A binder for the bacterial DUF523 domain-containing protein faces a mixed chemical surface. Nonpolar side chains on a strand and nearby helices lie among glutamines, a lysine and exposed backbone groups, so covering the greasy patches also means accommodating polar neighbours that would otherwise bond to water.

The target sequence is: MKTYLISACLVGLCTRYDNQCKKSAACMELLQDAIWIPVCPEQLGGLATPRSRADIVGGDGSDVLAGKAQVLTATGVDITEAFIKGAYQVLSILQQQNIDGIFFKAKSPSCGVVKKLGVTAALLQQHGYQPQEF

The starting design, a helical minibinder of 90 residues, is: NIKKIKRKADLYAKQFEVMLKTANILIEQFKKDKKIYDLFKMSIDKFKKALNDFKKLAKELGEEKYAKLLKIAQKEYDDFMKEFYSIPRN

Backbone model:
């Protein structure tokens, strides 16, 4: 039986900044006979649901972890510390469980991989994990 | 059919075990940083759901193995909830 760490919104939990639920049918098919651990790095970092939309400014998630970039809300509030804290909380969960795969939500400033590397995704890659994007 | 139901019961029992471990990790971090309360509440809801799904299948199967697992799982849930409600808010 395989165990996956997964962005909570992919399994239908309403954890997005806008409180919308975006279940992925492709992801749910992969989870059909699997164990899953849903996480929301932004909530683990202390951010509410709903919350202001945010994005990485000055680079990607690796740059945020290096102190070279910030995470700002649409109104310019710096929430970098919350994103970094949430990333380490996800890492702690991952390291304390036997995880066979990691399924992250595309285009997330925490979880994105392909277009713009999120803060949590970057931290996990630095620790040798390979998140798969949905 | 009975094999499929037993496989689902084993899956839900394992899901509950994994969620319990995750919940215990989160409760320790909640004690350190109360700002993660919203995710901690979300974890409790999943904990309840996993236990309820297992309970339904355990009752359907009616086997001593699953009744014993349910009793253990219910005790672990109750013990976790006692600790959770003992944590001061803000």
């Amino acid at each position: 039986m395989k165990t996956y760490l997964i962005s909570a919104c992919l399994v239908g939990l309403c954890t997005r900044y806008d409180n919308q639920c975006k279940k992925s049918a492709a992801c749910m098919e992969l989870l059909q006979d699997a164990i899953w651990i849903p996480v929301c790095p932004e909530q683990l970092g202390g951010l509410a649901t709903p919350r202001s939309r945010a994005d990485i400014v000055g680079g990607d998630g690796s740059d945020v972890l290096a102190g070279k970039a910030q995470v700002l809300t649409a109104t310019g509030v710096d929430i970098t510390e919350a994103f970094i804290k949430g990333a380490y909380q996800v890492l702690s969960i991952l390291q304390q469980q036997n995880i066979d795969g990691i399924f992250f939500k595309a285009k997330s400033p925490s979880c994105g991989v392909v277009k713009k590397l999120g803060v949590t995704a970057a931290l996990l890659q630095q620790h040798g994990y390979q998140p798969q994007e949905f | 059919n009975i094999k499929k139901i037993k496989r689902k019961a084993d899956l839900y029992a394992k899901q509950f075990e994994v969620m319990l471990k995750t919940a215990n990790i989160l409760i320790e971090q909640f004690k350190k940083d109360k700002k993660i309360y919203d995710l901690f509440k979300m974890s409790i809801d999943k904990f309840k759901k996993a236990l309820n799904d297992f309970k339904k299948l355990a009752k359907e199967l009616g086997e001593e193995k699953y009744a014993k697992l349910l009793k253990i799982a219910q005790k672990e849930y109750d013990d976790f909830m006692k600790e959770f409600y003992s944590i001061p808010r803000n």

All structures and binding effects here come from computation, not measurement. At the start, the binder's first helix runs across target Ile35 and Ile37 toward Gln89 and Ile93, while the following loop and second helix reach target Leu44 and Leu13. Each variant is made from the best design so far, called the template, and compared with it.

Would the Q29M variant be a stronger or a weaker candidate for binding the target? Much stronger, the prediction suggests. Binder Gln29, late in the first helix, lies against target Gln89 and hydrogen bonds to it. Methionine gives up that bond but keeps the packing and reaches target Ile93, so a flexible nonpolar chain may suit this spot better than an amide. Elsewhere, binder Lys35 meets target Gly46, and binder Leu11 leaves target Ala34. This variant becomes the template.

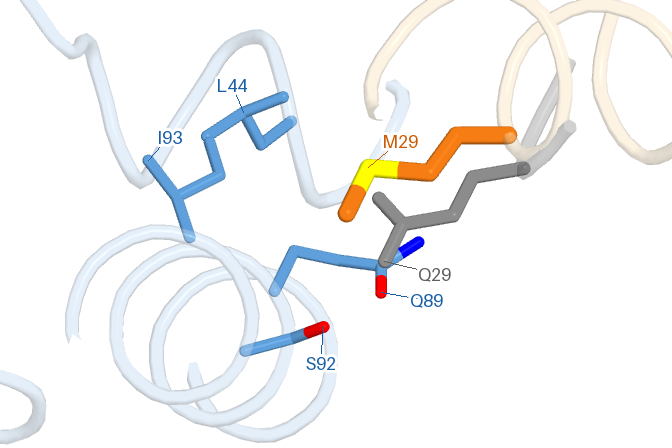
Q29M is shown with the old side chain in gray, the new one in orange, and target Leu44, Gln89, Ser92 and Ile93 in blue. Only one of the repeated predictions is pictured each time, with dashes for its possible hydrogen bonds; the discussion ignores those that don't recur across predictions.

If the binder carried L11A, would its binding get stronger? No, it is predicted to weaken sharply. Leu11, in the binder's first helix, rests against target Met1, Asp33 and Ile35. With alanine there, the binder cannot be placed reliably on the target. A lone methyl group probably cannot fill the space that leucine occupies, and the template keeps Leu11.

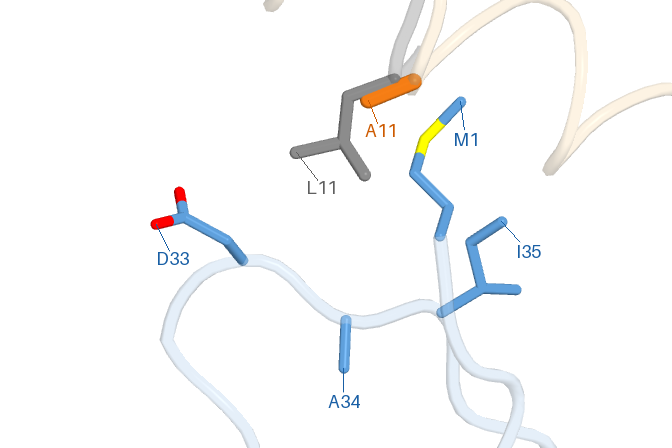
L11A is overlaid on the earlier design's pose, beside target Met1, Asp33, Ala34 and Ile35.

Might the L26F variant be expected to bind more poorly? Yes, far poorer binding is expected. Leu26 in the binder's first helix only grazes target Leu44 and Ile93. Phenylalanine presses against both, but the backbone hydrogen bond from binder Val18 to target Gln97 disappears. The ring may wedge the helix out of position, and leucine stays.

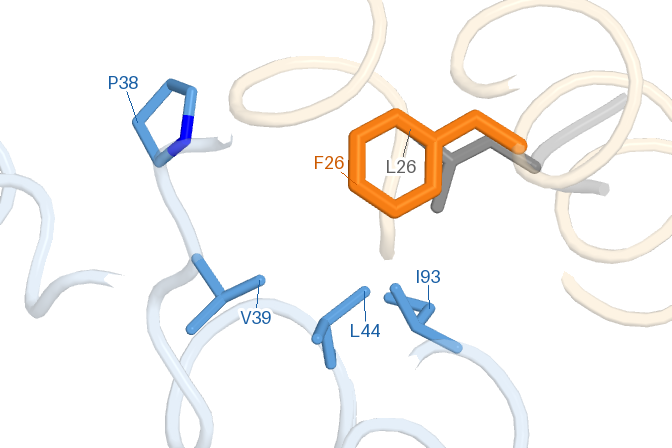
L26F is shown with target Pro38, Val39, Leu44 and Ile93.

Assuming the V18Y/D33T variant were built, would it beat the template at binding? Probably not; it is predicted to fall far short. Binder Val18, in the first helix, sits on target Ile35 and Ile37, and binder Asp33, in the loop, forms a salt bridge with target Lys85. The variant has no dependable bound structure. Tyrosine could crowd the strand and threonine removes the charge, but neither replacement can be blamed alone. Both are dropped.

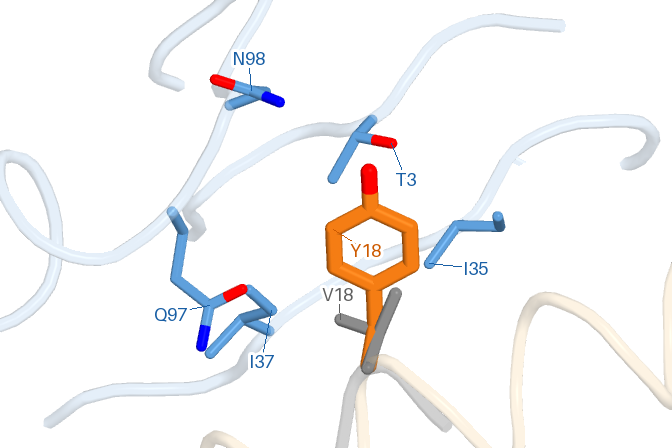
V18Y is shown near target Thr3, Ile35, Ile37 and Gln97.

Would M29F make a stronger or a weaker candidate? A weaker one, by prediction. Binder Met29 touches target Gln89 and Ile93, whereas phenylalanine retains only Gln89, and binder Met19 also loses target Pro38. Being nonpolar is apparently not enough here, and methionine may bend into a space that a rigid ring cannot follow. Met29 remains.

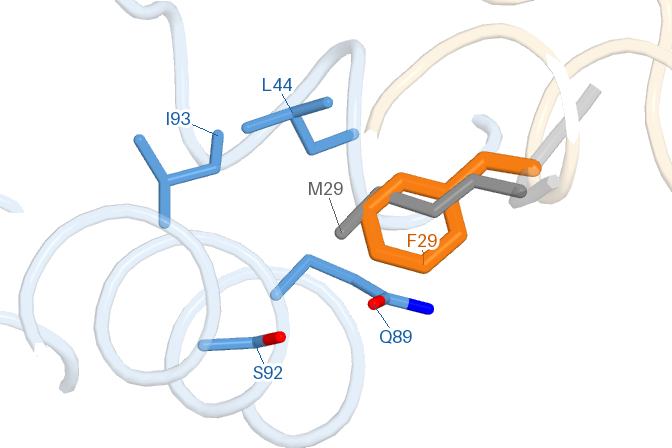
M29F appears beside target Leu44, Gln89, Ser92 and Ile93.

If the binder carried K46V, would it hold the target more tightly? Yes, its modelled binding gets stronger. Lys46, in the binder's second helix, lies against target Trp36 and Pro38, while valine touches only Trp36. Binder Leu11 regains target Ala34, and binder Ile25 loses target Ile93. These exchanges do not clearly explain the gain, though valine may cover the tryptophan without the cost of drawing a charge away from water. K46V joins the template.

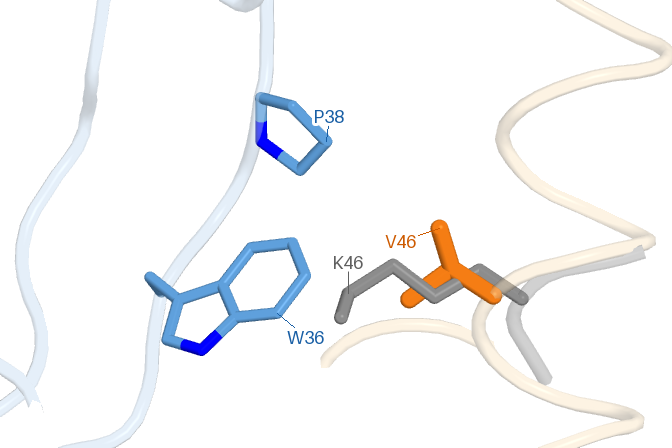
K46V is shown next to target Trp36 and Pro38.

Might the Q15M variant be expected to bind more poorly? Yes, and the expected loss is large. Gln15, in the binder's first helix, contacts target Ile35 and hydrogen bonds to the backbone of target Trp36. Methionine preserves the packing but not the bond, and binder Met19 comes away from target Ile37 and Pro38. The amide probably holds the helix in register with the strand, and it is retained.

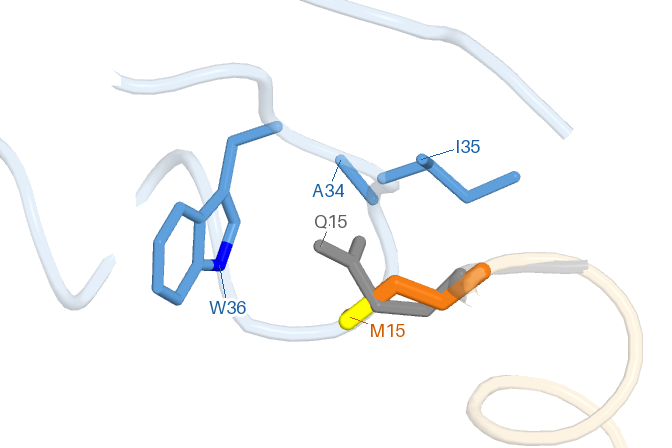
Q15M is drawn alongside target Ala34, Ile35 and Trp36.

Assuming the L39A/F47L variant were built, would it outdo the template? Most likely yes, as it is predicted to bind better. Both positions are in the binder's second helix. Leu39 contacts target Val39, Cys40, Gln43 and Leu44, and alanine keeps just Gln43 and Leu44. Meanwhile, binder Asp38 gains packing with target Gln43, and binder Met42 with target Val39, perhaps because a smaller neighbour lets them settle closer. Position 47 has no lasting target contact with either side chain, but an indirect contribution cannot be excluded. Both replacements enter the template.

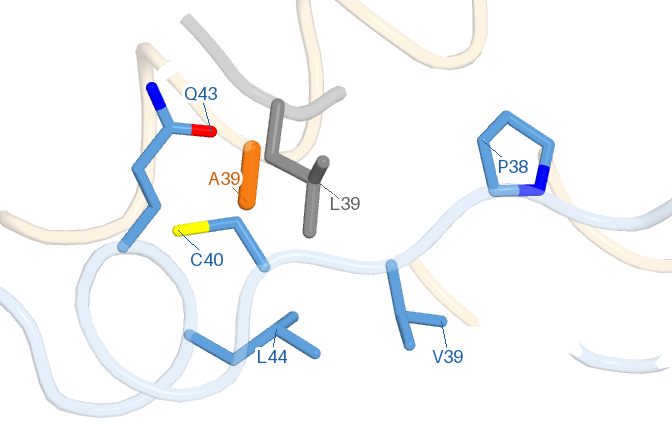
L39A is shown with target Val39, Cys40, Gln43 and Leu44.

Would the D10M/M42L variant be a stronger or a weaker candidate? Neither; its computed binding seems equivalent. Position 10 in the binder's first helix only brushes target Met1, before and after. In the second helix, Leu42 keeps methionine's contacts with target Leu13 and Pro38 but trades Ala8 and Val39 for Thr15, while binder Leu26 gains target Ile93. The changes may roughly balance, and the template is unchanged.

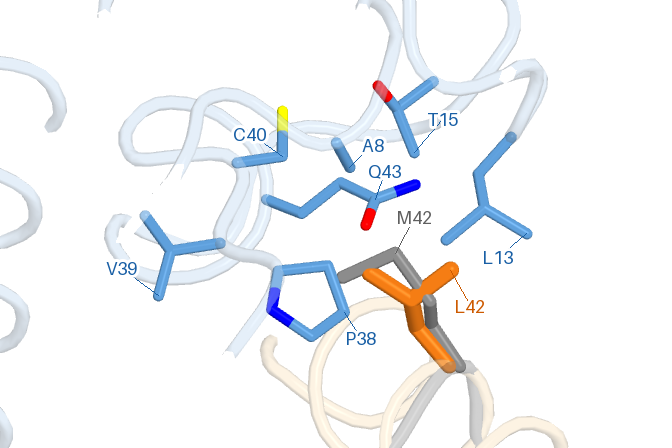
M42L appears among target Ala8, Leu13, Thr15, Pro38 and Val39.

If the binder carried D38H, would binding get stronger? No, it is predicted to stay about the same. Asp38, in the binder's second helix, leans on target Gln43 and hydrogen bonds to the backbone of target Thr49. Histidine scarcely reaches either. The lost bond may be worth little because water can substitute for it. The template keeps aspartate.

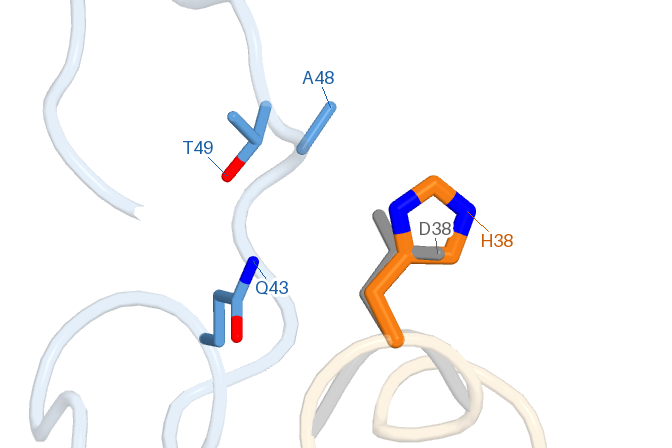
D38H is shown near target Gln43, Ala48 and Thr49.

Might V18I be expected to impair binding? No, similar binding is expected. Like valine, isoleucine at binder position 18 covers target Ile35 and Ile37 and bonds through its backbone to target Gln97. Binder Ile25 gains contact with Gln97, while binder Lys21 loses both that contact and its hydrogen bond to the backbone of target Gln96. A slightly larger branched chain seems tolerated, but it is not adopted.

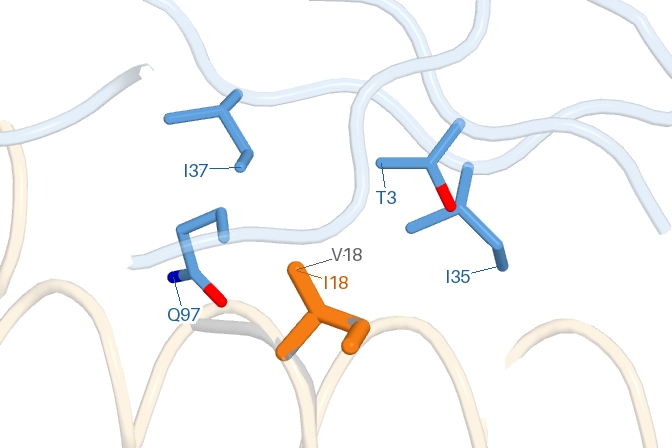
V18I is drawn with target Thr3, Ile35, Ile37 and Gln97.

Assuming the T22K variant were built, would it beat the template? Probably not; its predicted binding falls short. Thr22, in the binder's first helix, touches target Ile37 and hydrogen bonds to target Gln97. Lysine keeps Ile37, adds Ile93 and bonds to the backbone of target Pro38 instead. Binder Gln15 and Leu26 gain packing, while binder Met19 and Met42 lose some. The additions may not repay the lost Gln97 bond and the partial burial of a charge, and threonine stays.

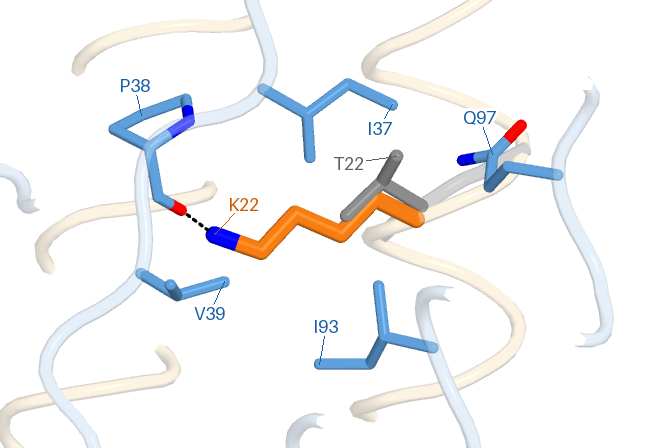
T22K is shown among target Ile37, Pro38, Ile93 and Gln97.

Would K35H give a stronger or a weaker candidate? Neither; the two are predicted to bind alike. Lysine and histidine in this binder loop position both rest on target Gly46. Glycine offers no side chain to complement, which may explain the indifference. Lys35 remains in the template.

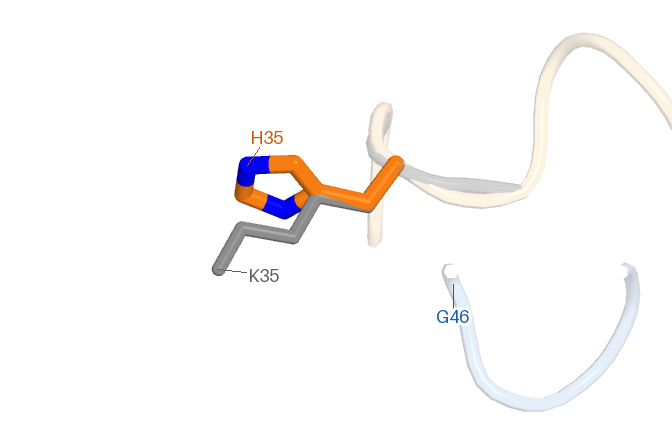
K35H appears beside target Gly46.

If the binder carried R89K, would its binding improve? No, modelled binding stays about level. This loop position near the binder's C-terminus makes no persistent target contact as either arginine or lysine. Exchanging positive side chains away from the interface presumably changes little, and the replacement is not kept.

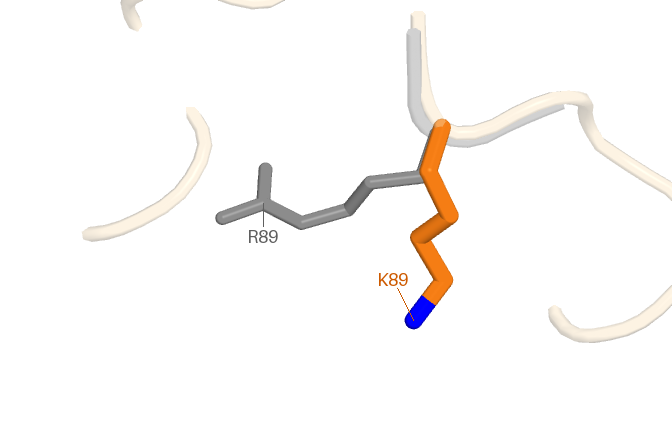
R89K is shown with no target residue close enough to be drawn.

Might the I25T/A39L variant be expected to bind more poorly? Yes, poorer binding is expected. In the binder's first helix, Thr25 keeps isoleucine's contact with target Gln96 and adds a hydrogen bond to it. In the second, Leu39 again reaches target Val39 and Cys40, but binder Asp38 loses its packing with target Gln43, as does binder Met42 with target Val39. This fits the idea that leucine obstructs its neighbours, although I25T may share responsibility. Neither is carried forward.

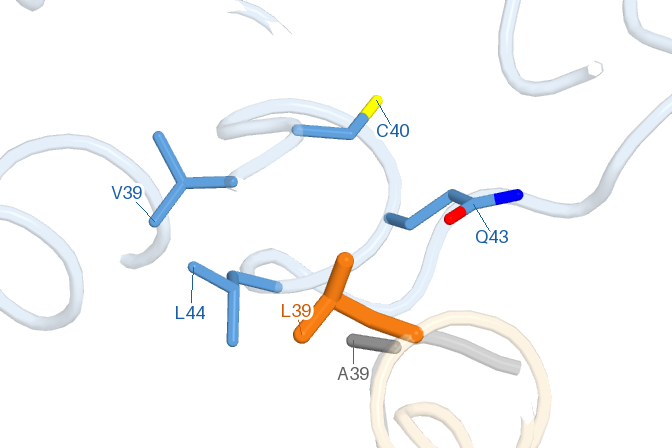
A39L is drawn with target Val39, Cys40, Gln43 and Leu44.

Assuming the I36F/M42K variant were built, would it surpass the template? Probably not; its computed binding is far worse. Binder Ile36, in the loop, contacts target Leu44, and phenylalanine extends to Gly45, Gly46 and Lys85 as well. Target Lys85 loses its salt bridge with binder Asp33 and ends up near the like charge of binder Lys35. At binder position 42, lysine abandons target Ala8, Leu13, Pro38 and Val39 for Thr15. The disturbed loop, the uncovered nonpolar patch or both could be responsible, and the template stands.

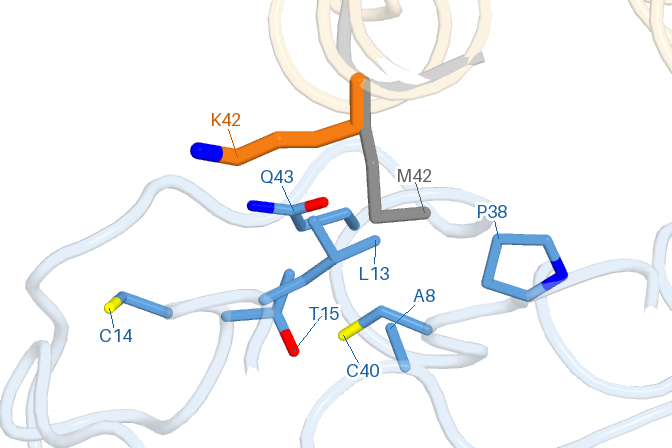
M42K is shown near target Ala8, Leu13, Thr15 and Pro38.

The best design in the series carries Q29M/L39A/K46V/F47L. It has a confidently modelled interface and is predicted to bind far better than the starting design.

Its sequence is: NIKKIKRKADLYAKQFEVMLKTANILIEMFKKDKKIYDAFKMSIDVLKKALNDFKKLAKELGEEKYAKLLKIAQKEYDDFMKEFYSIPRN

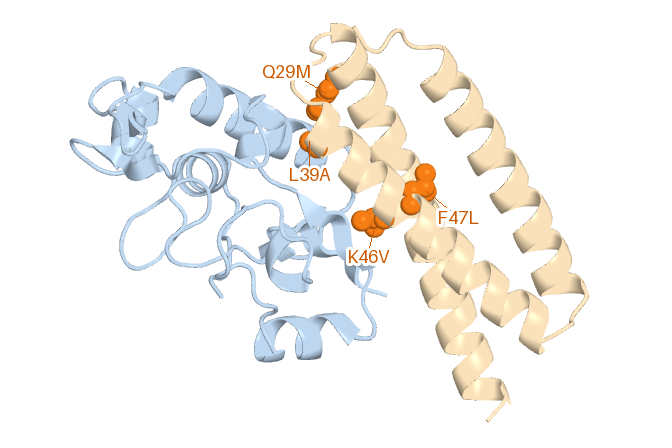
The final complex shows the target in pale blue and the binder in pale orange, with side chains that differ from the start as orange spheres.

For this target, the predictions favor fitted nonpolar side chains interspersed with specific hydrogen bonds. Along the binder's first helix, that means leucine at 11 and valine or isoleucine at 18 over target Ile35, Gln15 bonding to the backbone of target Trp36, and Thr22 bonding to target Gln97. At 29, beside target Gln89, flexible methionine is preferred to glutamine or phenylalanine.

On the binder's second helix, they favor valine at 46 against target Trp36. Less certainly, because the evidence comes from paired replacements, they favor a small residue at 39, methionine or leucine at 42, and aspartate at loop position 33 facing target Lys85. Binder positions 35, 38 and 89 tolerate the replacements tried. The predictions argue against trimming binder Leu11, removing the amide at 15, placing phenylalanine at 26 or 29, and putting lysine at 22 or, probably, 42. Extra contact alone is a poor guide, since a larger side chain can cost its neighbours their own interactions.